The target is Enhancer of rudimentary homolog: MAQRHTIILIQPTTNRATRTFMDYESVPAAMDGICGQFEKRLKEANPNLRNITYDVSDLYKYIEALTDLSALVFDPAILAYAPFDRSWIKQQAFQRLKRLAKN

The starting design is a 93-residue minibinder: SKEEEVRQFVELLLILAEQFPAVPKEGYKMMIKVFNFIAEWLIDDLEAPPELEKEIKKEAKKLEKYEELTPEEIAAIMKKIAELLEEQRKANQ

Modelled complex:
Amino acid sequence: MAQRHTIILIQPTTNRATRTFMDYESVPAAMDGICGQFEKRLKEANPNLRNITYDVSDLYKYIEALTDLSALVFDPAILAYAPFDRSWIKQQAFQRLKRLAKN
Amino acid sequence: SKEEEVRQFVELLLILAEQFPAVPKEGYKMMIKVFNFIAEWLIDDLEAPPELEKEIKKEAKKLEKYEELTPEEIAAIMKKIAELLEEQRKANQ
């Protein structure tokens, strides 16, 4: 398990009061969390569907629609947090989904 | 809770200020952007008085010229901002 404490900073809408953060024990856990929030919104938008499926482009549209999104990841080599932007987060989420999907 | 979330954000700003000299130079711009995002969130959430907001923004404006500053000078500015917000947080309780 990667031991890189990860903080996701998010502003979902242009309303600054929607800003918040979420913290996770690792980068994969943080990506699961982001995907989970997207999946929750899909379920809320489609409450009569038992199985919600989506592809990477749907996830990317969700991420791009967020007013702001960034990450802080603890790097044990320097004993400090490193900052990452939305583009990096998209790449990490894709890699996470690819690993879970196999084939 | 909201109060605990705010406390954690203030603590995070203090940590970011303390660690800043350890951040690689390639990450300076993005780290300052993230720091400012959190600071602006705290200004709004703590309902900072206008004079405090002005002081914080004056310090944050110095960070726009981060390429002319040493890492220690950047850290000191960040620490000042975080401490002002901590003082406001304590005053609000």

The site lies mostly on the target's β-strands. Target I7, L9, F21 and L72 form a hydrophobic surface, flanked by the stretch from I78 to D85 and by the charged R16, R19 and D68. The binder covers it with helices 1 and 2. All structures and binding outcomes here are computed, and none is measured. Each trial makes one or more substitutions in the best binder so far, the incumbent, and is judged against it.

Trial 1. What does Q19I, in binder helix 1, do to binding?

Prediction: It is predicted to weaken binding, so the starting design stays. Binder Q19 rests against target A80 and Y81 and hydrogen-bonds to the Y81 backbone. An isoleucine side chain cannot make that bond, a plausible reason for the loss, though the variant cannot be placed reliably on the target.

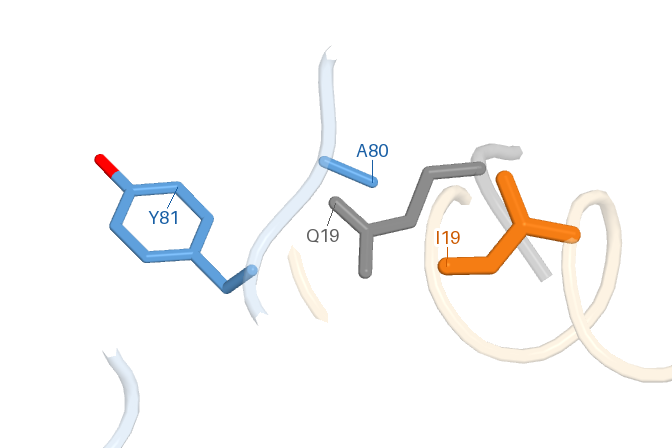
Q19I is shown with the old side chain in gray, the new one in orange, and target A80 and Y81 in blue. Only one of the repeated predictions is pictured each time, with dashes for its possible hydrogen bonds; the discussion ignores those that don't recur across predictions.

Trial 2. How does W41Q, in helix 2, compare?

Prediction: Binding is predicted to stay about the same, and W41 is kept. The tryptophan lies against target R19 and hydrogen-bonds to its backbone, whereas glutamine touches target F21. Binder V34 gains target L9, while binder E5 loses target F21 and binder D44 loses its salt bridge to target R16. These changes may offset each other.

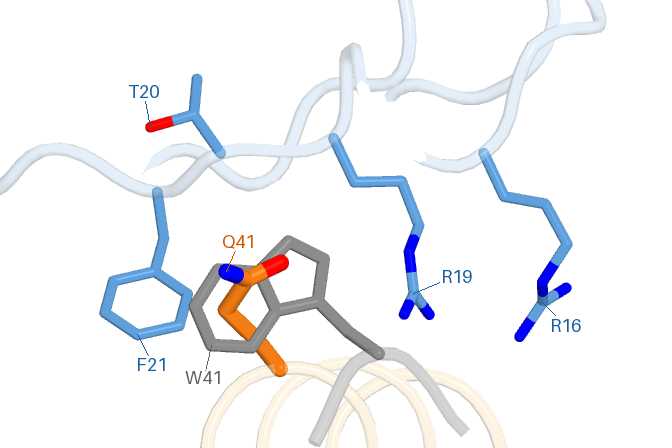
W41Q is shown with target R16, R19, T20 and F21.

Trial 3. What follows from Q19F in helix 1?

Prediction: This substitution is predicted to diminish binding greatly and is dropped. No dependable pose emerges. Phenylalanine cannot reproduce glutamine's hydrogen bond to the target Y81 backbone, and its ring may be too bulky beside target A80.

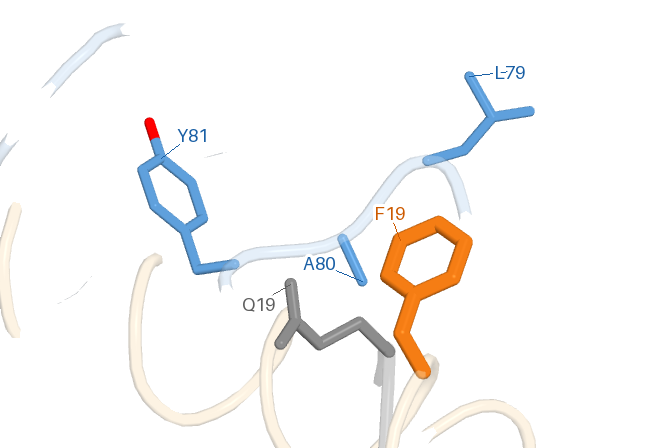
Q19F appears beside target L79, A80 and Y81.

Trial 4. What is the effect of A22R in helix 1?

Prediction: A22R is predicted to boost binding greatly, and the variant becomes the incumbent. Alanine only grazes target I78, while arginine hydrogen-bonds to the backbone of target I78 and L79. Its length and hydrogen-bond donors probably let it reach carbonyl groups that a methyl side chain leaves unused.

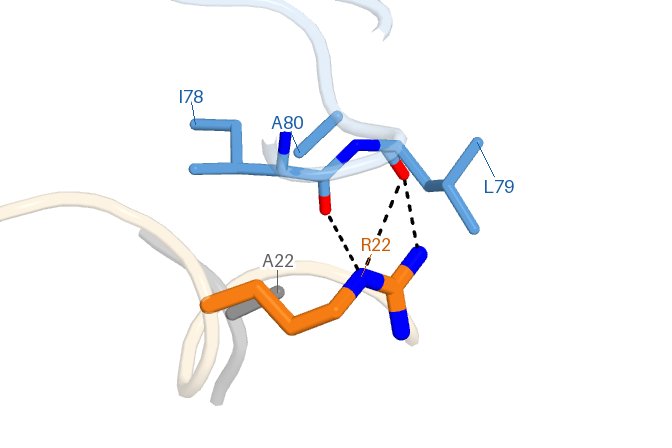
A22R is drawn with target I78, L79 and A80.

Trial 5. How do L16W and Q19L, both in helix 1, fare together?

Prediction: The pair is predicted to weaken binding sharply, and neither is kept. In the incumbent, binder L16 sits against target L72 and binder Q19 bonds to the target Y81 backbone. The variant's placement is uncertain. Leucine forfeits that bond and tryptophan may crowd the interface, but their effects cannot be separated.

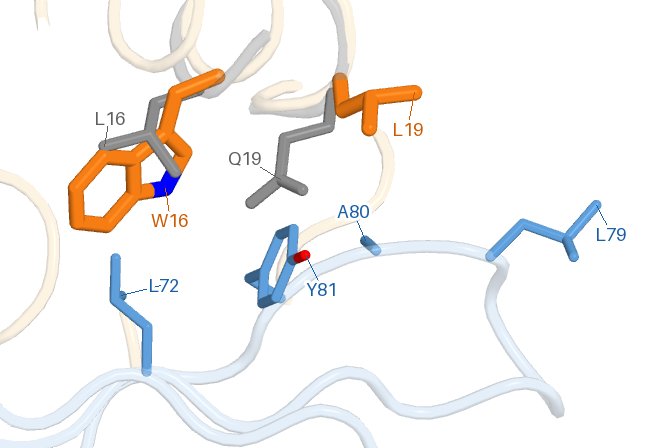
L16W and Q19L are laid onto the earlier design's pose, with target L72, L79, A80 and Y81.

Trial 6. What happens with V34I in helix 2?

Prediction: It is predicted to strengthen binding and is carried forward with R22. Valine contacts target L72, and isoleucine keeps that contact while reaching target S70 and P83. The extra carbon seems to fill spare room while preserving a branched, hydrophobic shape.

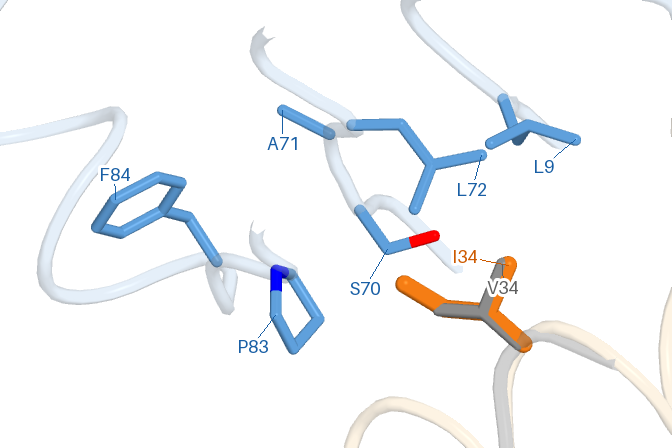
V34I is shown among target L9, S70, L72 and P83.

Trial 7. What do K33I and I38R do together in helix 2?

Prediction: They are predicted to diminish binding severely, so the incumbent stands. Binder K33 just brushes target D68, and I33 finds no lasting partner. Binder R38 meets target L9 as I38 does, but binder F37 loses its hold on that leucine. A charge on a hydrophobic patch may be costly, although neither substitution is tested alone.

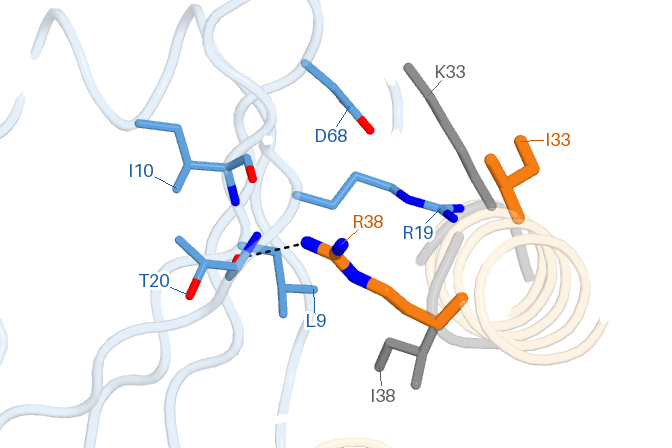
K33I and I38R appear with target L9, R19, T20 and D68.

Trial 8. How does binding respond to M31Y in helix 2?

Prediction: Tyrosine is predicted to weaken binding, and M31 remains. Methionine touches target L72 and P83, but tyrosine retains only P83. Binder I15 and Q19 also stop packing against target Y81, which suggests that the rigid ring disturbs neighbours that fit around a flexible chain.

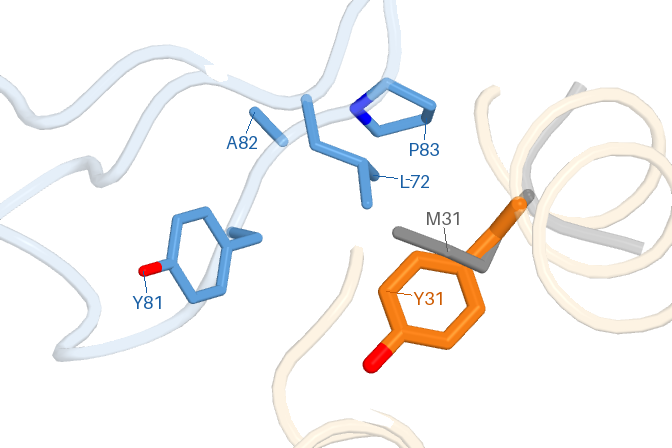
M31Y is drawn with target L72, Y81, A82 and P83.

Trial 9. What comes of F9W in helix 1?

Prediction: Predicted binding is essentially unchanged, and the substitution is not adopted. Tryptophan preserves phenylalanine's contact with target F21 and adds target L9, while binder D44 loses its salt bridge to target R19. The larger ring apparently brings no net benefit.

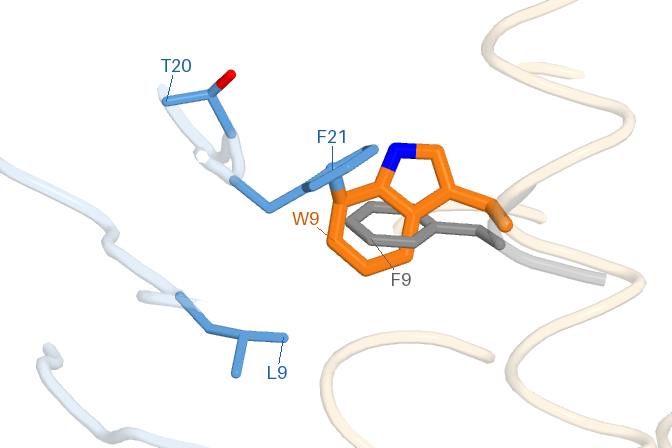
F9W is shown near target L9, T20 and F21.

Trial 10. How does Q19K in helix 1 fare?

Prediction: It is predicted to diminish binding, so Q19 stays. Lysine touches target A80 but loses both the packing and the backbone bond at target Y81. Binder R22 and V23 gain contact with target A80 and P83, respectively, yet R22 loses its bond to target L79 and binder I15 leaves target Y81. Polarity alone seems insufficient here, and the geometry of glutamine's amide probably matters.

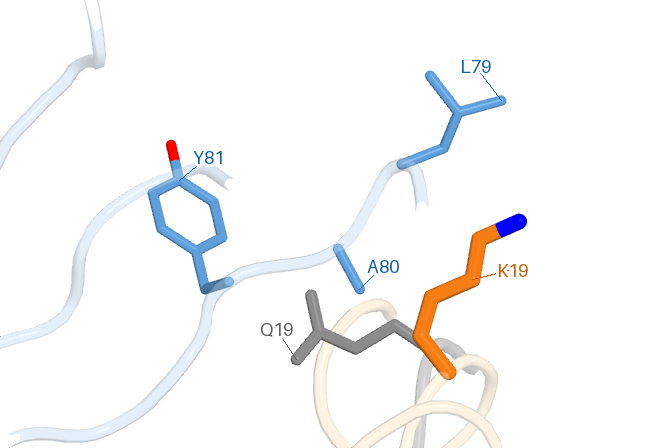
Q19K appears with target L79, A80 and Y81.

Trial 11. What results from F9L in helix 1 with V23L in the following loop?

Prediction: Together they are predicted to strengthen binding greatly, and both enter the incumbent. Binder L9 keeps the contact with target F21. Binder L23 settles against target P83, where valine only skims Y81 and P83. Binder Q8 also gains target F21, and binder W41 gains target T20. A closer overall fit is plausible, but neither substitution can claim the gain alone.

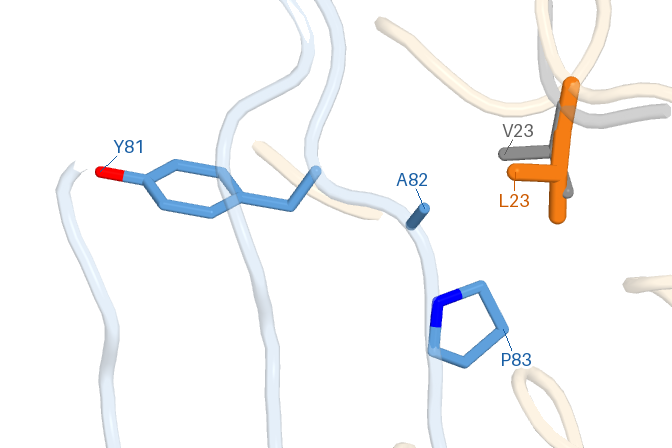
V23L is shown with target Y81, A82 and P83.

Trial 12. What does L23H do in that loop?

Prediction: Binding is predicted to hold roughly level, and L23 is retained. Histidine trades target P83 for contact with target I78 and a hydrogen bond to the Y81 backbone. Binder R22 gains target A80 but loses its bond to I78, and binder Q19 no longer packs against target Y81. The exchange appears about even.

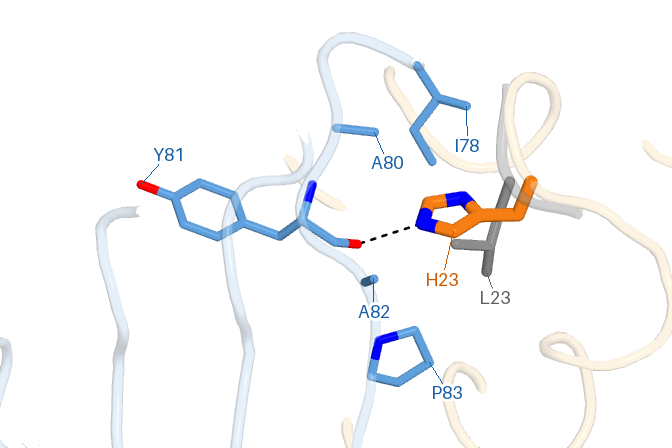
L23H is drawn with target I78, A80, Y81 and P83.

Trial 13. What is the outcome of L16Y in helix 1?

Prediction: L16Y is predicted to weaken binding and is set aside. Either side chain contacts target L72, but with tyrosine present, binder I15 loses target Y81. The larger ring may displace nearby packing, or its hydroxyl may suit the nonpolar surface poorly.

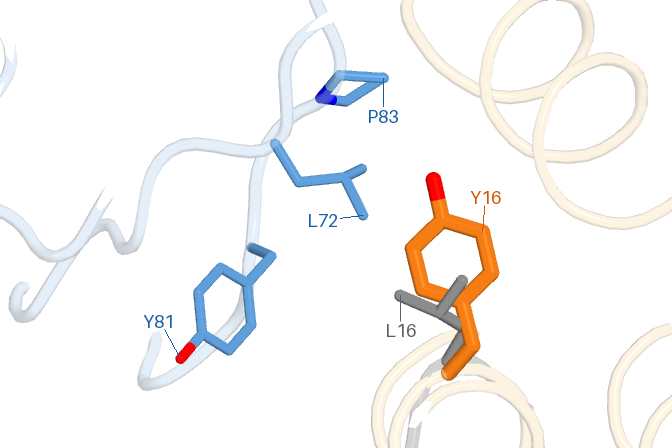
L16Y appears beside target L72, Y81 and P83.

Trial 14. How do M31Y and W41R act together in helix 2?

Prediction: The combination is predicted to diminish binding greatly, and both are dropped. Binder Y31 again keeps target P83 and loses L72. Binder R41 bonds to the target R19 backbone, replacing tryptophan's packing across R19, T20 and F21. New contacts appear, including a salt bridge from binder K33 to target D68, but binder Q8, L12 and I15 lose target F21, L72 and Y81, respectively. Helix 1 may be loosening. M31Y is unfavorable alone in an earlier incumbent, and the share due to W41R is unknown.

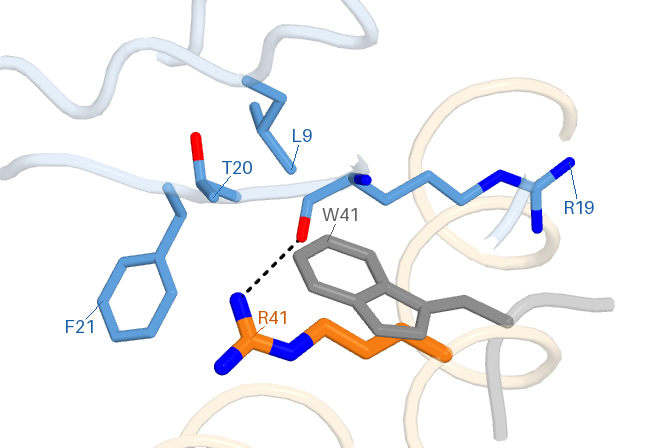
W41R is shown with target L9, R19, T20 and F21.

Trial 15. What follows from R22Y in helix 1 with F37I in helix 2?

Prediction: These are predicted to weaken binding, leaving the incumbent in place. Tyrosine gives up arginine's backbone bonds to target I78 and L79 and scarcely reaches I78 and A80. Binder F37 spans target L9, Q11, R19 and D68, whereas the shorter isoleucine makes no consistent contact. Either loss could account for the result.

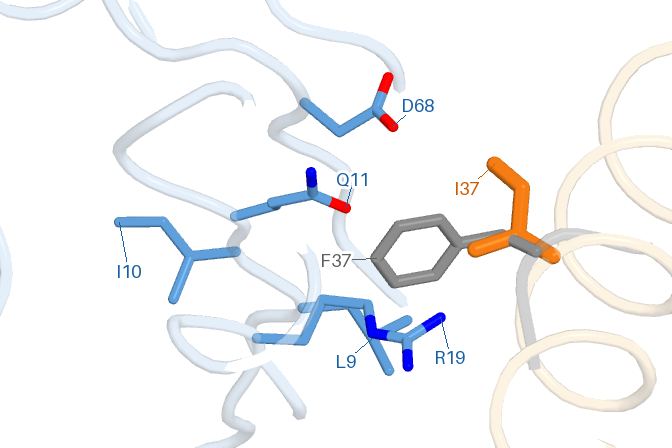
F37I is drawn with target L9, Q11, R19 and D68.

Trial 16. How does L12K in helix 1 compare?

Prediction: Little change in binding is predicted, so L12 stays. Leucine contacts target I7 and L72. Lysine lies against target I7 and F21 and forms a salt bridge with target D23. Its carbon chain and paired charge may together make up for the missing L72 contact.

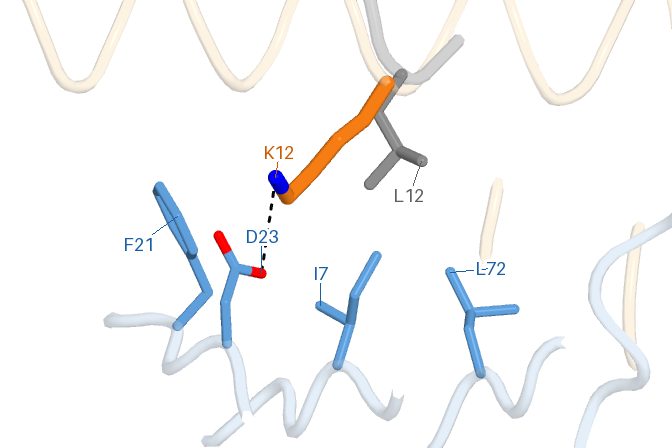
L12K appears with target I7, F21, D23 and L72.

Trial 17. What does E5M do in helix 1?

Prediction: It is predicted to leave binding about where it is, and E5 is kept. Glutamate and methionine both lean on target F21, so the more hydrophobic side chain finds no new partner.

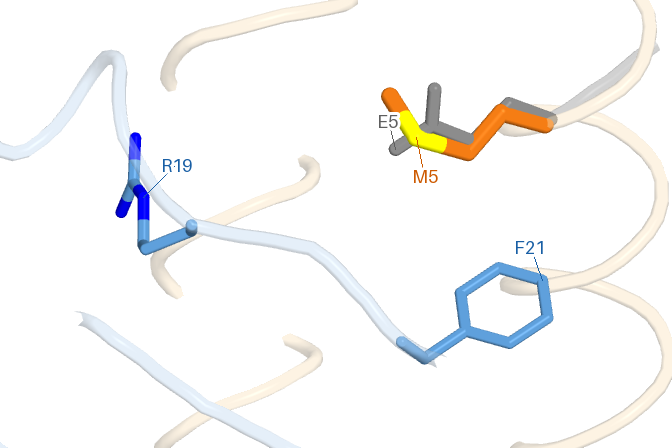
E5M is shown near target R19 and F21.

The best design overall carries F9L, A22R, V23L and V34I, and is predicted to bind far more strongly than the start: SKEEEVRQLVELLLILAEQFPRLPKEGYKMMIKIFNFIAEWLIDDLEAPPELEKEIKKEAKKLEKYEELTPEEIAAIMKKIAELLEEQRKANQ

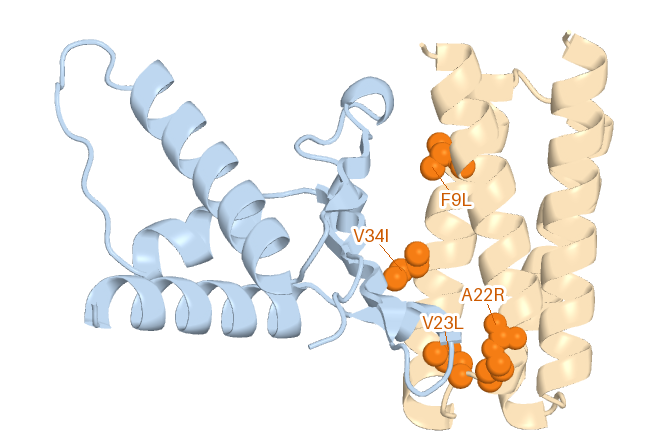
The final complex is shown with the target in pale blue, the binder in pale orange, and side chains that differ from the start as orange spheres.

The predictions favor a binder that combines hydrogen bonds to the target backbone with closely fitted hydrophobic packing. They prefer glutamine at binder position 19, bonding to target Y81, and arginine at 22, reaching target I78 and L79. Around target L72 and P83, they favor medium-sized nonpolar side chains: binder L16, M31 and I34. Binder L9 and L23 are favored as a pair, though histidine serves about equally at 23.

Binder F37 and I38 cover target L9, and binder D44 pairs with target R16 and R19, but none is tested alone, so keeping an aromatic, an aliphatic and an acidic residue there is less certain advice. Binder positions 5, 9, 12 and 41 each tolerate a substitution with little predicted effect. The predictions argue against replacing binder Q19, against large aromatic rings at 16 or 31 and, more tentatively, against a charge at 38 or a smaller side chain at 37.